Researcher: The target is Carrier domain-containing protein: MKKGEILAELKKAIYEVQDLSGEKYFEINEHTIPIGNLPGFDSFRVLETLFIVSTALGLEIEDDINLFISPDENRALQLHEISDRIYKQIK

The starting nanobody, numbered sequentially along its chain, is: QVQLVESGGGSVQAGGSLRLSCAASGSISSIYVMGWFRQAPGKEREGVAALLAGTGRTYYADSVKGRFTVSLDNAKNTVYLQMNSLKPEDTALYYCAAKGFSRGGAYTISSYNYWGQGTQVTVSA

Co-folded model of the target and the binder:
């Protein structure tokens, strides 16, 4: 599993979830912060996103909101940071 | 607690069609994913298709894409698997399964909380 595959699948999953959650498409890139910056992107959308990525890559990603938020830094994470956390989880 | 009951299995010749049904009952408000799995003799159980109940988004194993269709009737709390252009390799015991959001994806068997008893599908050459 290459790190770039996780990021690519995250982008695709968030576009799909964005269709379900809002009236307007937002451009998704590696610096996007889903929690807080995408309308309607709540904890349910986190779980939905993780399910979609898990299915696409054949992974068992934990259903953990803390993949999208750093509790230590009390901040929402960018897509590349989320990808890195998922990559570390599966190693 | 959720109960799942499959029906619609049977024997058909290659090229034929069958429709499986899975009726869900109980506390189904916690179910977000419905899946179909199958197990051929001597083989491991494998994912066939899944449906994300809230959106209607569907997923298919490569071996059944274009031939199988999963759908949901919300009024009857019943999920269907329409199987067309059946092949002898589709012969298996077919299981309906259900889960909430948990670790894994559509085909992560261990993440499914509820399972039906299975219904046999036999496809002869």
């Amino acid at each position: 599993m290459k790190k770039g595959e996780i990021l690519a699948e995250l982008k695709k999953a968030i576009y799909e979830v964005q269709d379900l959650s809002g009236e307007k498409y937002f451009e998704i890139n590696e610096h996007t912060i889903p929690i807080g910056n995408l309308p309607g992107f709540d904890s349910f959308r986190v779980l939905e996103t993780l399910f979609i990525v898990s299915t696409a890559l054949g992974l068992e990603i934990e259903d953990d909101i803390n993949l999208f938020i750093s509790p230590d830094e009390n901040r929402a994470l960018q897509l590349h940071e989320i990808s890195d956390r998922i990559y570390k989880q599966i190693k | 607690q959720v109960q799942l009951v499959e029906s619609g299995g049977g024997s058909v010749q290659a090229g034929g069609s069958l429709r499986l049904s899975c009726a869900a009952s109980g506390s189904i408000s916690s179910i977000y994913v419905m899946g179909w799995f199958r197990q051929a003799p001597g083989k491991e159980r494998e994912g066939v298709a899944a449906l994300l109940a809230g959106t209607g988004r569907t997923y298919y194993a490569d071996s059944v894409k274009g031939r199988f269709t999963v759908s949901l009737d919300n009024a009857k709390n019943t999920v269907y698997l329409q199987m067309n252009s059946l092949k002898p390799e589709d012969t298996a015991l077919y299981y309906c399964a259900a889960k909430g959001f948990s670790r894994g994806g559509a085909y992560t068997i261990s993440s499914y909380n509820y399972w039906g008893q299975g219904t046999q599908v036999t496809v002869s050459a």

All structures and outcomes here are computed predictions, untested by experiment. What happens with lysine in place of the binder's Tyr32 in CDR1 and glycine in place of Ala106 in CDR3?

Modeller: The modelled interaction gets much weaker, with no reliable pose. Tyr32 originally rests against target Phe44, while Ala106 touches target Phe51 and Thr55 and hydrogen-bonds to the latter through its backbone. Losing either nonpolar contact could be responsible.

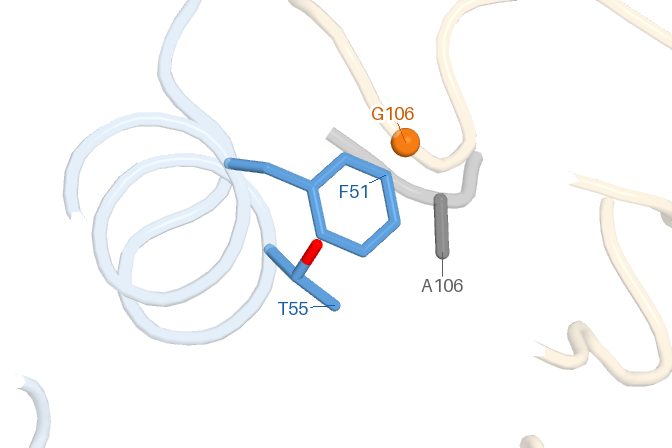
Glycine in place of Ala106, overlaid on the earlier pose by target Phe51 and Thr55, with old side chains gray, new ones orange and target residues blue. Each close-up shows one of several predicted models, with close polar atoms joined by dashes; the text follows the consensus of the predictions, so the two can differ.

Researcher: And histidine in place of Arg103 in CDR3?

Modeller: That is predicted to be harmless, with no gain. Arginine's salt bridge to target Glu60 and contact with Glu62 give way to histidine lying against Glu60, so that bridge seems dispensable. The reference stays.

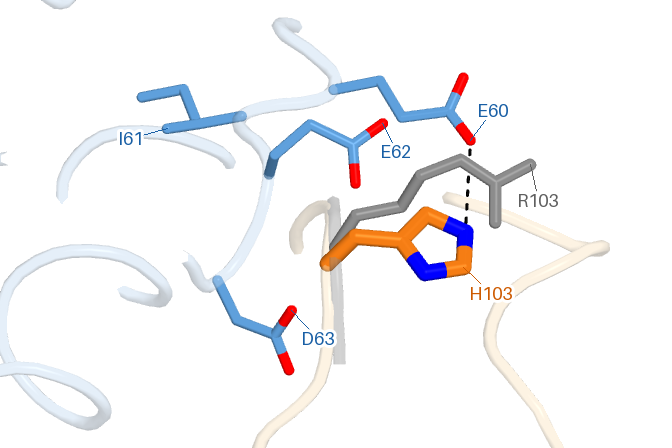
Histidine in place of Arg103, near target Glu60 and Glu62.

Researcher: What about glutamate in place of the binder's Thr55 in CDR2, with tryptophan in place of Ala106?

Modeller: Expect sharply reduced affinity; no dependable pose emerges. Glutamate would bring charge beside target Leu20, which threonine touches, and near Glu48. Tryptophan might crowd target Phe51 and Thr55. Either could contribute.

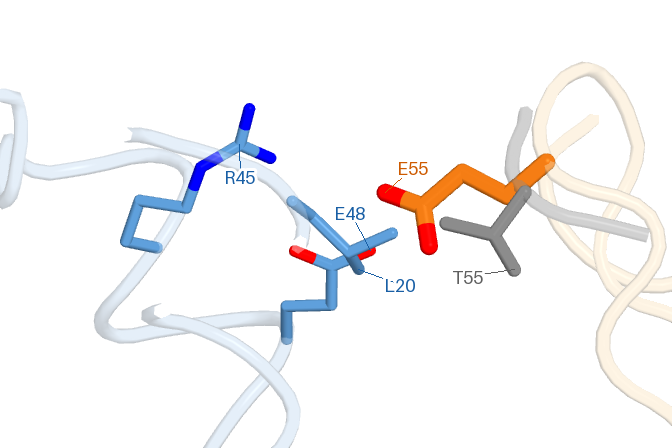
Glutamate in place of binder Thr55, overlaid on the earlier pose near target Leu20, Arg45 and Glu48.

Researcher: Histidine in place of Gly105 in CDR3?

Modeller: Predicted binding is essentially unchanged, so the reference stays. Glycine grazes the region around target Ser54, while histidine, in a shifted pose, grazes Ile61 to Asp63. Gains and losses may cancel: binder Tyr32 picks up target Leu47 and Asp63, but binder Phe101 loses Glu48 and Phe51.

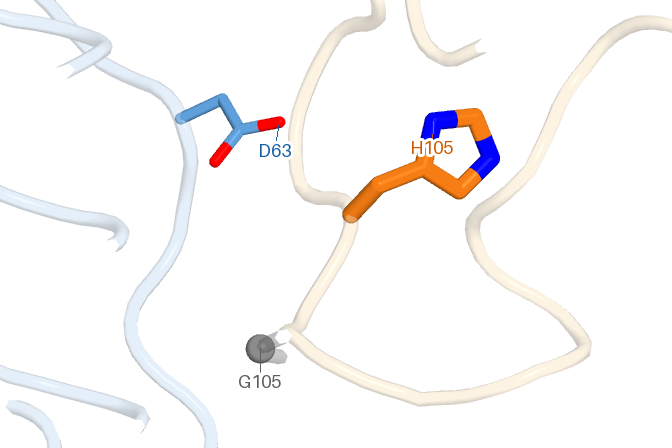
Histidine in place of Gly105 near target Asp63, with the old binder overlaid on the new pose.

Researcher: Valine in place of binder Thr55, and isoleucine in place of Phe101 in CDR3?

Modeller: The modelled interaction gets stronger, making this the reference. Valine, a nonpolar counterpart of threonine, keeps target Leu20 and adds contact and a backbone hydrogen bond with Glu48. Isoleucine retains target Phe44 and Leu47 but gives up Glu48 and Phe51. Binder Arg57 also reaches Leu20. Neither substitution can take sole credit.

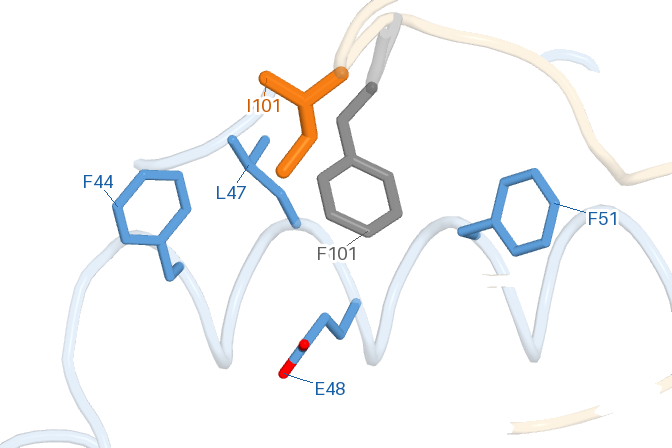
Isoleucine in place of Phe101, with target Phe44, Leu47, Glu48 and Phe51.

Researcher: How about threonine in place of Arg57 and arginine in place of Tyr59, both in CDR2, plus glycine in place of Ser110 in CDR3?

Modeller: This candidate is predicted to be very harmful and has no convincing pose. Threonine cannot reproduce Arg57's salt bridge to target Glu16, and arginine puts charge where Tyr59 covers target Phe51 and Thr55. Ser110 only brushes target Glu60, so the CDR2 substitutions are likelier causes.

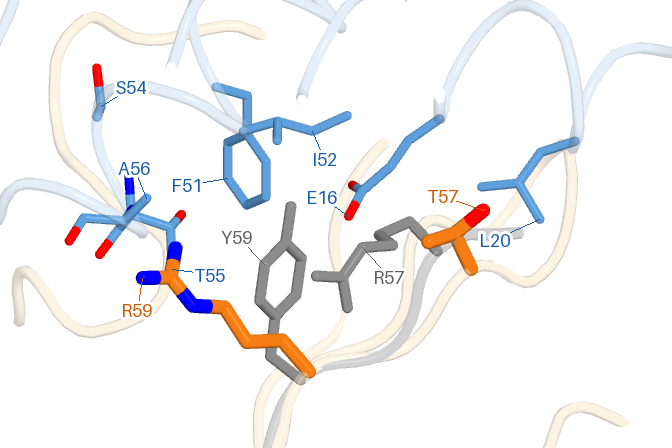
Threonine in place of Arg57 and arginine in place of Tyr59, overlaid on the earlier pose near target Glu16 and Phe51.

Researcher: Glutamine in place of Arg103, together with proline in place of Gly105?

Modeller: Predicted affinity drops steeply, and the pose becomes uncertain. The reference's salt bridge from Arg103 to target Glu62 is no longer possible, and proline restricts a flexible loop position. Their individual effects are unclear.

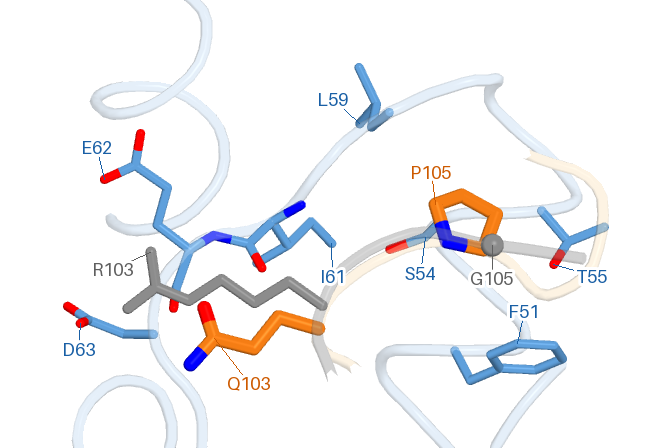
Glutamine in place of Arg103 and proline in place of Gly105, overlaid on the earlier pose near target Ser54 and Glu62.

Researcher: Glutamine in place of Gly54 in CDR2, proline in place of Val55, and glutamate in place of Ser110?

Modeller: These are expected to reduce affinity. Glutamine finds no lasting partner where glycine skims target Glu48. Proline keeps target Leu20 but loses contact and the backbone hydrogen bond with Glu48, consistent with its missing amide hydrogen. The new glutamate sits near target Glu60, probably repelling it.

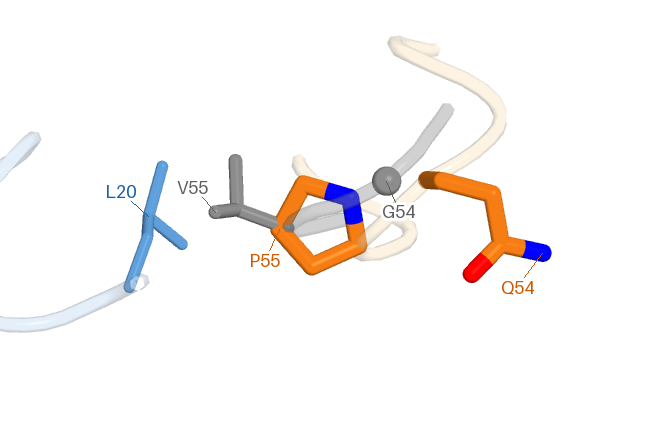
Glutamine in place of Gly54 and proline in place of Val55 near target Leu20, with the old binder overlaid on the new pose.

Researcher: What does glutamine in place of Arg103 do alone?

Modeller: It weakens the modelled interaction. The salt bridge to target Glu62 disappears and glutamine only skims Ile61 and Asp63, apparently too little compensation.

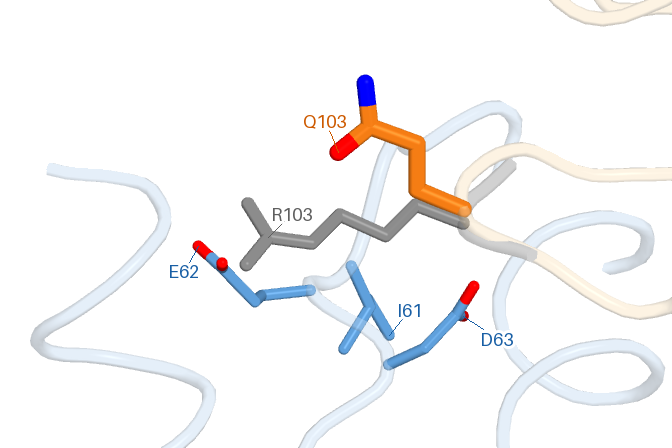
Glutamine in place of Arg103, near target Ile61, Glu62 and Asp63.

Researcher: Methionine in place of Lys99 in CDR3, with leucine in place of Arg103?

Modeller: The pair is predicted to be harmful. Methionine touches target Phe51 as lysine does. Leucine exchanges the Glu62 salt bridge for a backbone hydrogen bond with target Ile61, and binder Ile101 loses target Leu47. Those losses may outweigh the new bond.

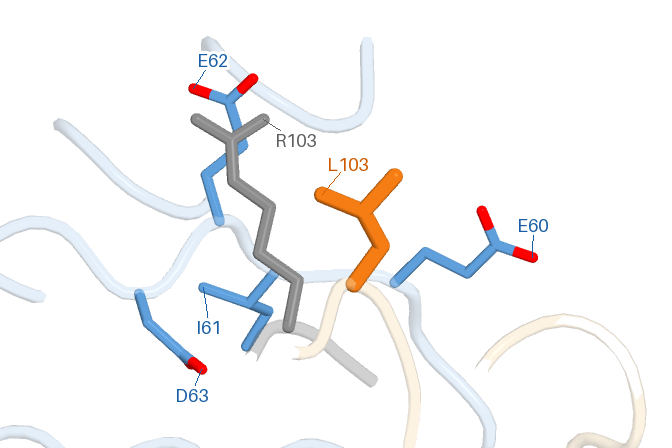
Leucine in place of Arg103, near target Ile61 and Glu62.

Researcher: Glutamine in place of Arg103, proline in place of Gly105, and phenylalanine in place of Tyr107, all in CDR3?

Modeller: This combination is expected to enhance affinity and becomes the reference. Glutamine again gives up the salt bridge, but proline settles against target Thr55, Gly58, Leu59 and Glu60, and binder Gly104's backbone hydrogen-bonds to target Ser54. The same candidate with Tyr107 fares far worse, so phenylalanine matters in this setting. Contacts don't explain why: tyrosine hardly reaches target Thr55, and phenylalanine has no consistent partner.

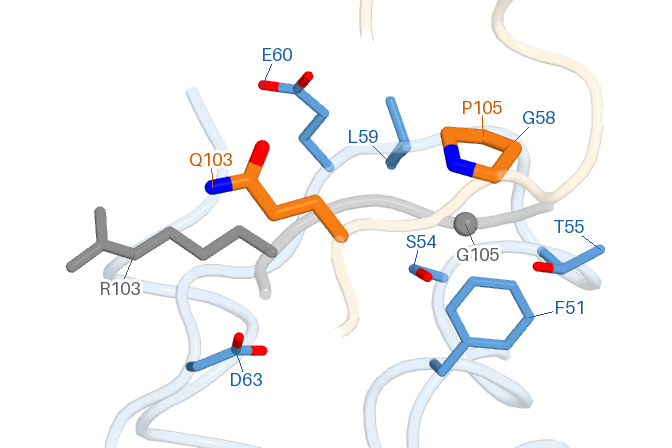
Glutamine in place of Arg103 and proline in place of Gly105, with target Phe51, Ser54, Thr55 and Gly58 to Glu60.

Researcher: Glycine in place of Lys99?

Modeller: The prediction is that it helps, and it joins the reference. Lysine by now only grazes target Phe51, and glycine makes no stable contact. Removing the long side chain may let neighbours settle: binder Tyr32 gains target Phe51, Gln103 gains target Leu47, and Gly54 forms a backbone hydrogen bond to target Glu48.

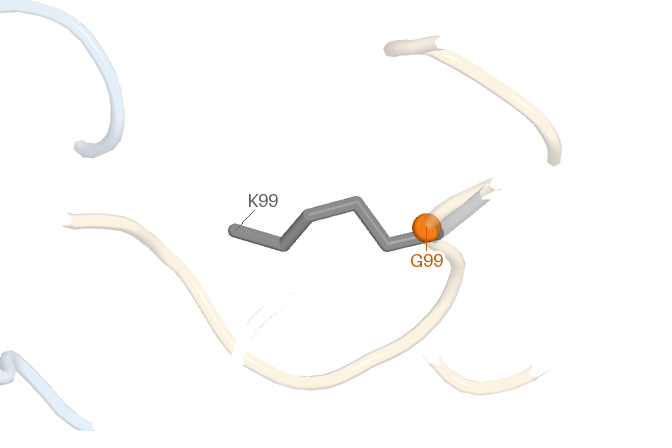
Glycine in place of Lys99, with the old binder overlaid on the new pose and no target residue close enough to draw.

Researcher: Serine in place of Val55, arginine in place of Gln103, and glycine in place of Pro105?

Modeller: The modelled interaction holds about level, leaving the reference unchanged. Serine keeps target Leu20 and the Glu48 hydrogen bond but covers less surface. Arginine trades target Leu47, Leu50 and Asp63 for a backbone bond to Ile61, and glycine loses proline's packing. New contacts from binder Ser102 to target Ile61 and binder Thr108 to target Glu60 may compensate.

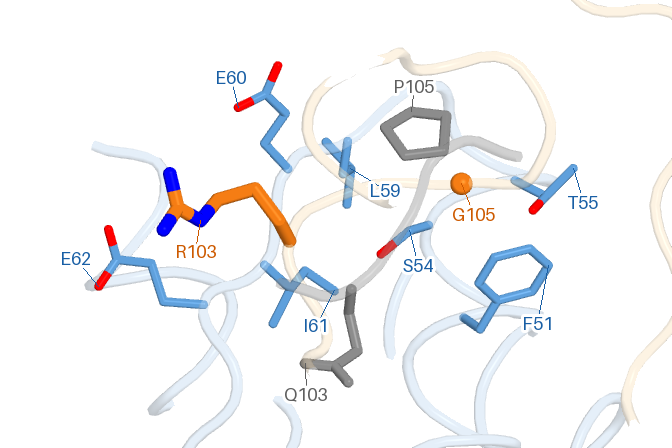
Arginine in place of Gln103 and glycine in place of Pro105, near target Ser54 and Leu59 to Glu62.

Researcher: Alanine in place of Ile101?

Modeller: Predicted affinity rises, and alanine is carried forward. Neither residue touches the target consistently at this stage, so direct contacts offer no explanation. Shedding unused bulk may ease the loop's fit.

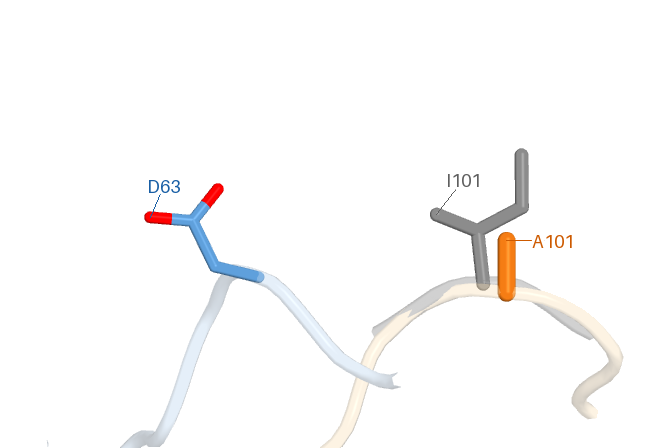
Alanine in place of Ile101, with target Asp63.

Researcher: Leucine in place of Val33 in CDR1, phenylalanine in place of Tyr59, and isoleucine in place of Gly104?

Modeller: The model predicts serious harm and finds no trustworthy pose. Val33 and Tyr59 both lean on target Phe51, and Gly104 lies near target Ser54 and Glu60. Extra bulk at 33 or 104 might not fit, though the lost tyrosine hydroxyl could also matter.

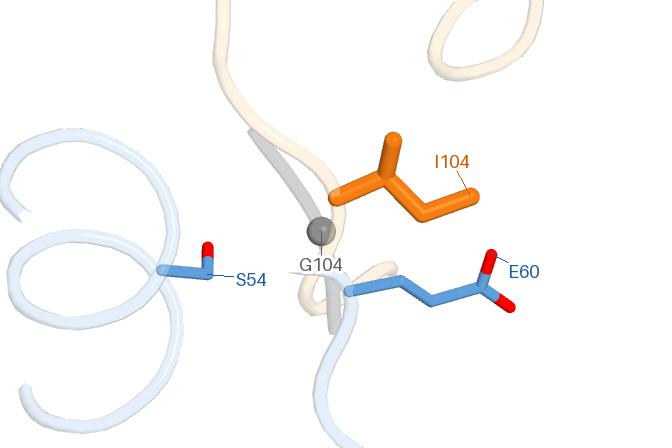
Isoleucine in place of Gly104, near target Ser54 and Glu60.

Researcher: Alanine in place of Gly54?

Modeller: The interaction gets weaker in the model. Alanine touches target Phe44 but loses glycine's backbone hydrogen bond to Glu48, and binder Val55 loses target Arg45. Although binder Gln103 gains a backbone bond to target Phe51, even a methyl group seems to disturb this part of CDR2.

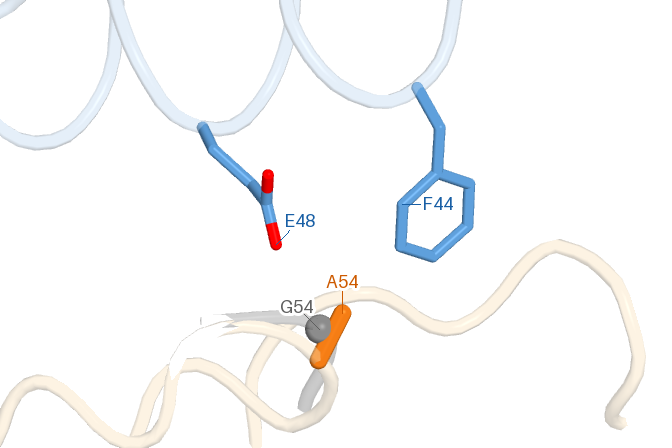
Alanine in place of Gly54, with target Phe44 and Glu48.

Researcher: Tryptophan in place of Gly54, methionine in place of Val55, and tryptophan in place of Tyr59?

Modeller: A large loss of affinity is expected. Trp54 lies against target Phe44 and Glu48, Met55 reaches target Glu16 and Ile52, and Trp59 adds Ile52. However, both backbone hydrogen bonds from 54 and 55 to Glu48 vanish, suggesting that added packing cannot replace that close fit.

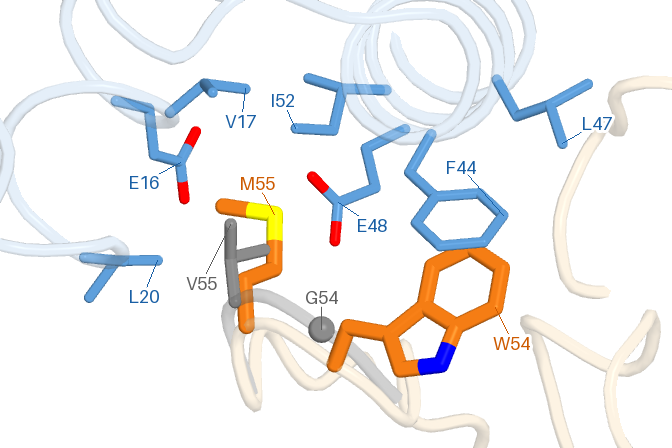
Tryptophan in place of Gly54 and methionine in place of Val55, with target Glu16, Leu20, Phe44, Glu48 and Ile52.

Researcher: With Ala101 present, what about serine in place of Val55, arginine in place of Gln103, and glycine in place of Pro105?

Modeller: This time the trio reduces predicted affinity. Serine loses valine's packing on target Val17, Arg45 and Glu48, and glycine loses proline's around target Gly58. Arginine forms a salt bridge with target Glu62 but gives up Leu47 and Leu50, and the bridge apparently cannot offset these losses.

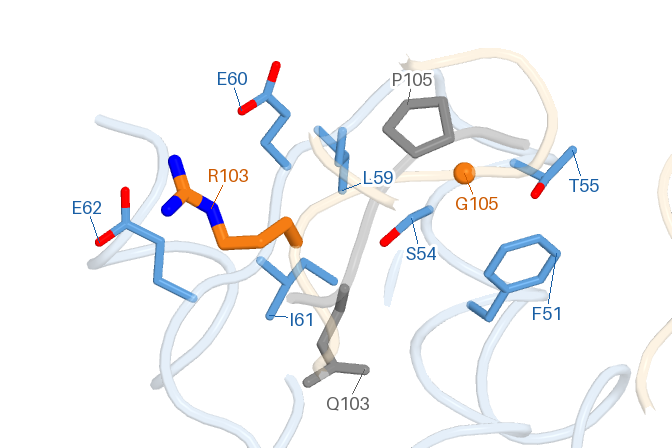
Arginine in place of Gln103 and glycine in place of Pro105, with target Phe51, Ser54 and Leu59 to Glu62.

Researcher: Which design comes out best overall?

Modeller: The one carrying Val55, Gly99, Ala101, Gln103, Pro105 and Phe107. It has a confidently modelled interface and is predicted to bind far better than the start: QVQLVESGGGSVQAGGSLRLSCAASGSISSIYVMGWFRQAPGKEREGVAALLAGVGRTYYADSVKGRFTVSLDNAKNTVYLQMNSLKPEDTALYYCAAGGASQGPAFTISSYNYWGQGTQVTVSA

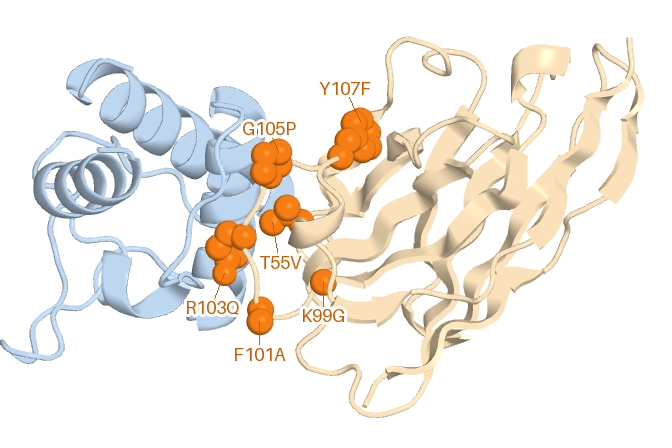
The final complex, target pale blue and binder pale orange, with side chains that differ from the start as orange spheres.

Researcher: What does this target want from a binder?

Modeller: The predictions favor aromatic and aliphatic cover around target Phe51, supplied by binder Tyr32, Val33, Leu52, Tyr59 and Ala106. In CDR2, they favor glycine at 54 and compact, nonpolar valine at 55, both with backbone hydrogen bonds to target Glu48, while Arg57 pairs with target Glu16.

In CDR3, they favor small residues at 99 and 101. Gln103 against target Leu47, Leu50 and Ile61 and Pro105 against target Ser54 and Gly58 to Glu60 work as a set with Phe107.

They disfavor a side chain at 54. More tentatively, since these substitutions only come in combinations, avoid bulk at 104 or 106, charge at 32, 55 or 59, and an acidic residue at 110 facing target Glu60.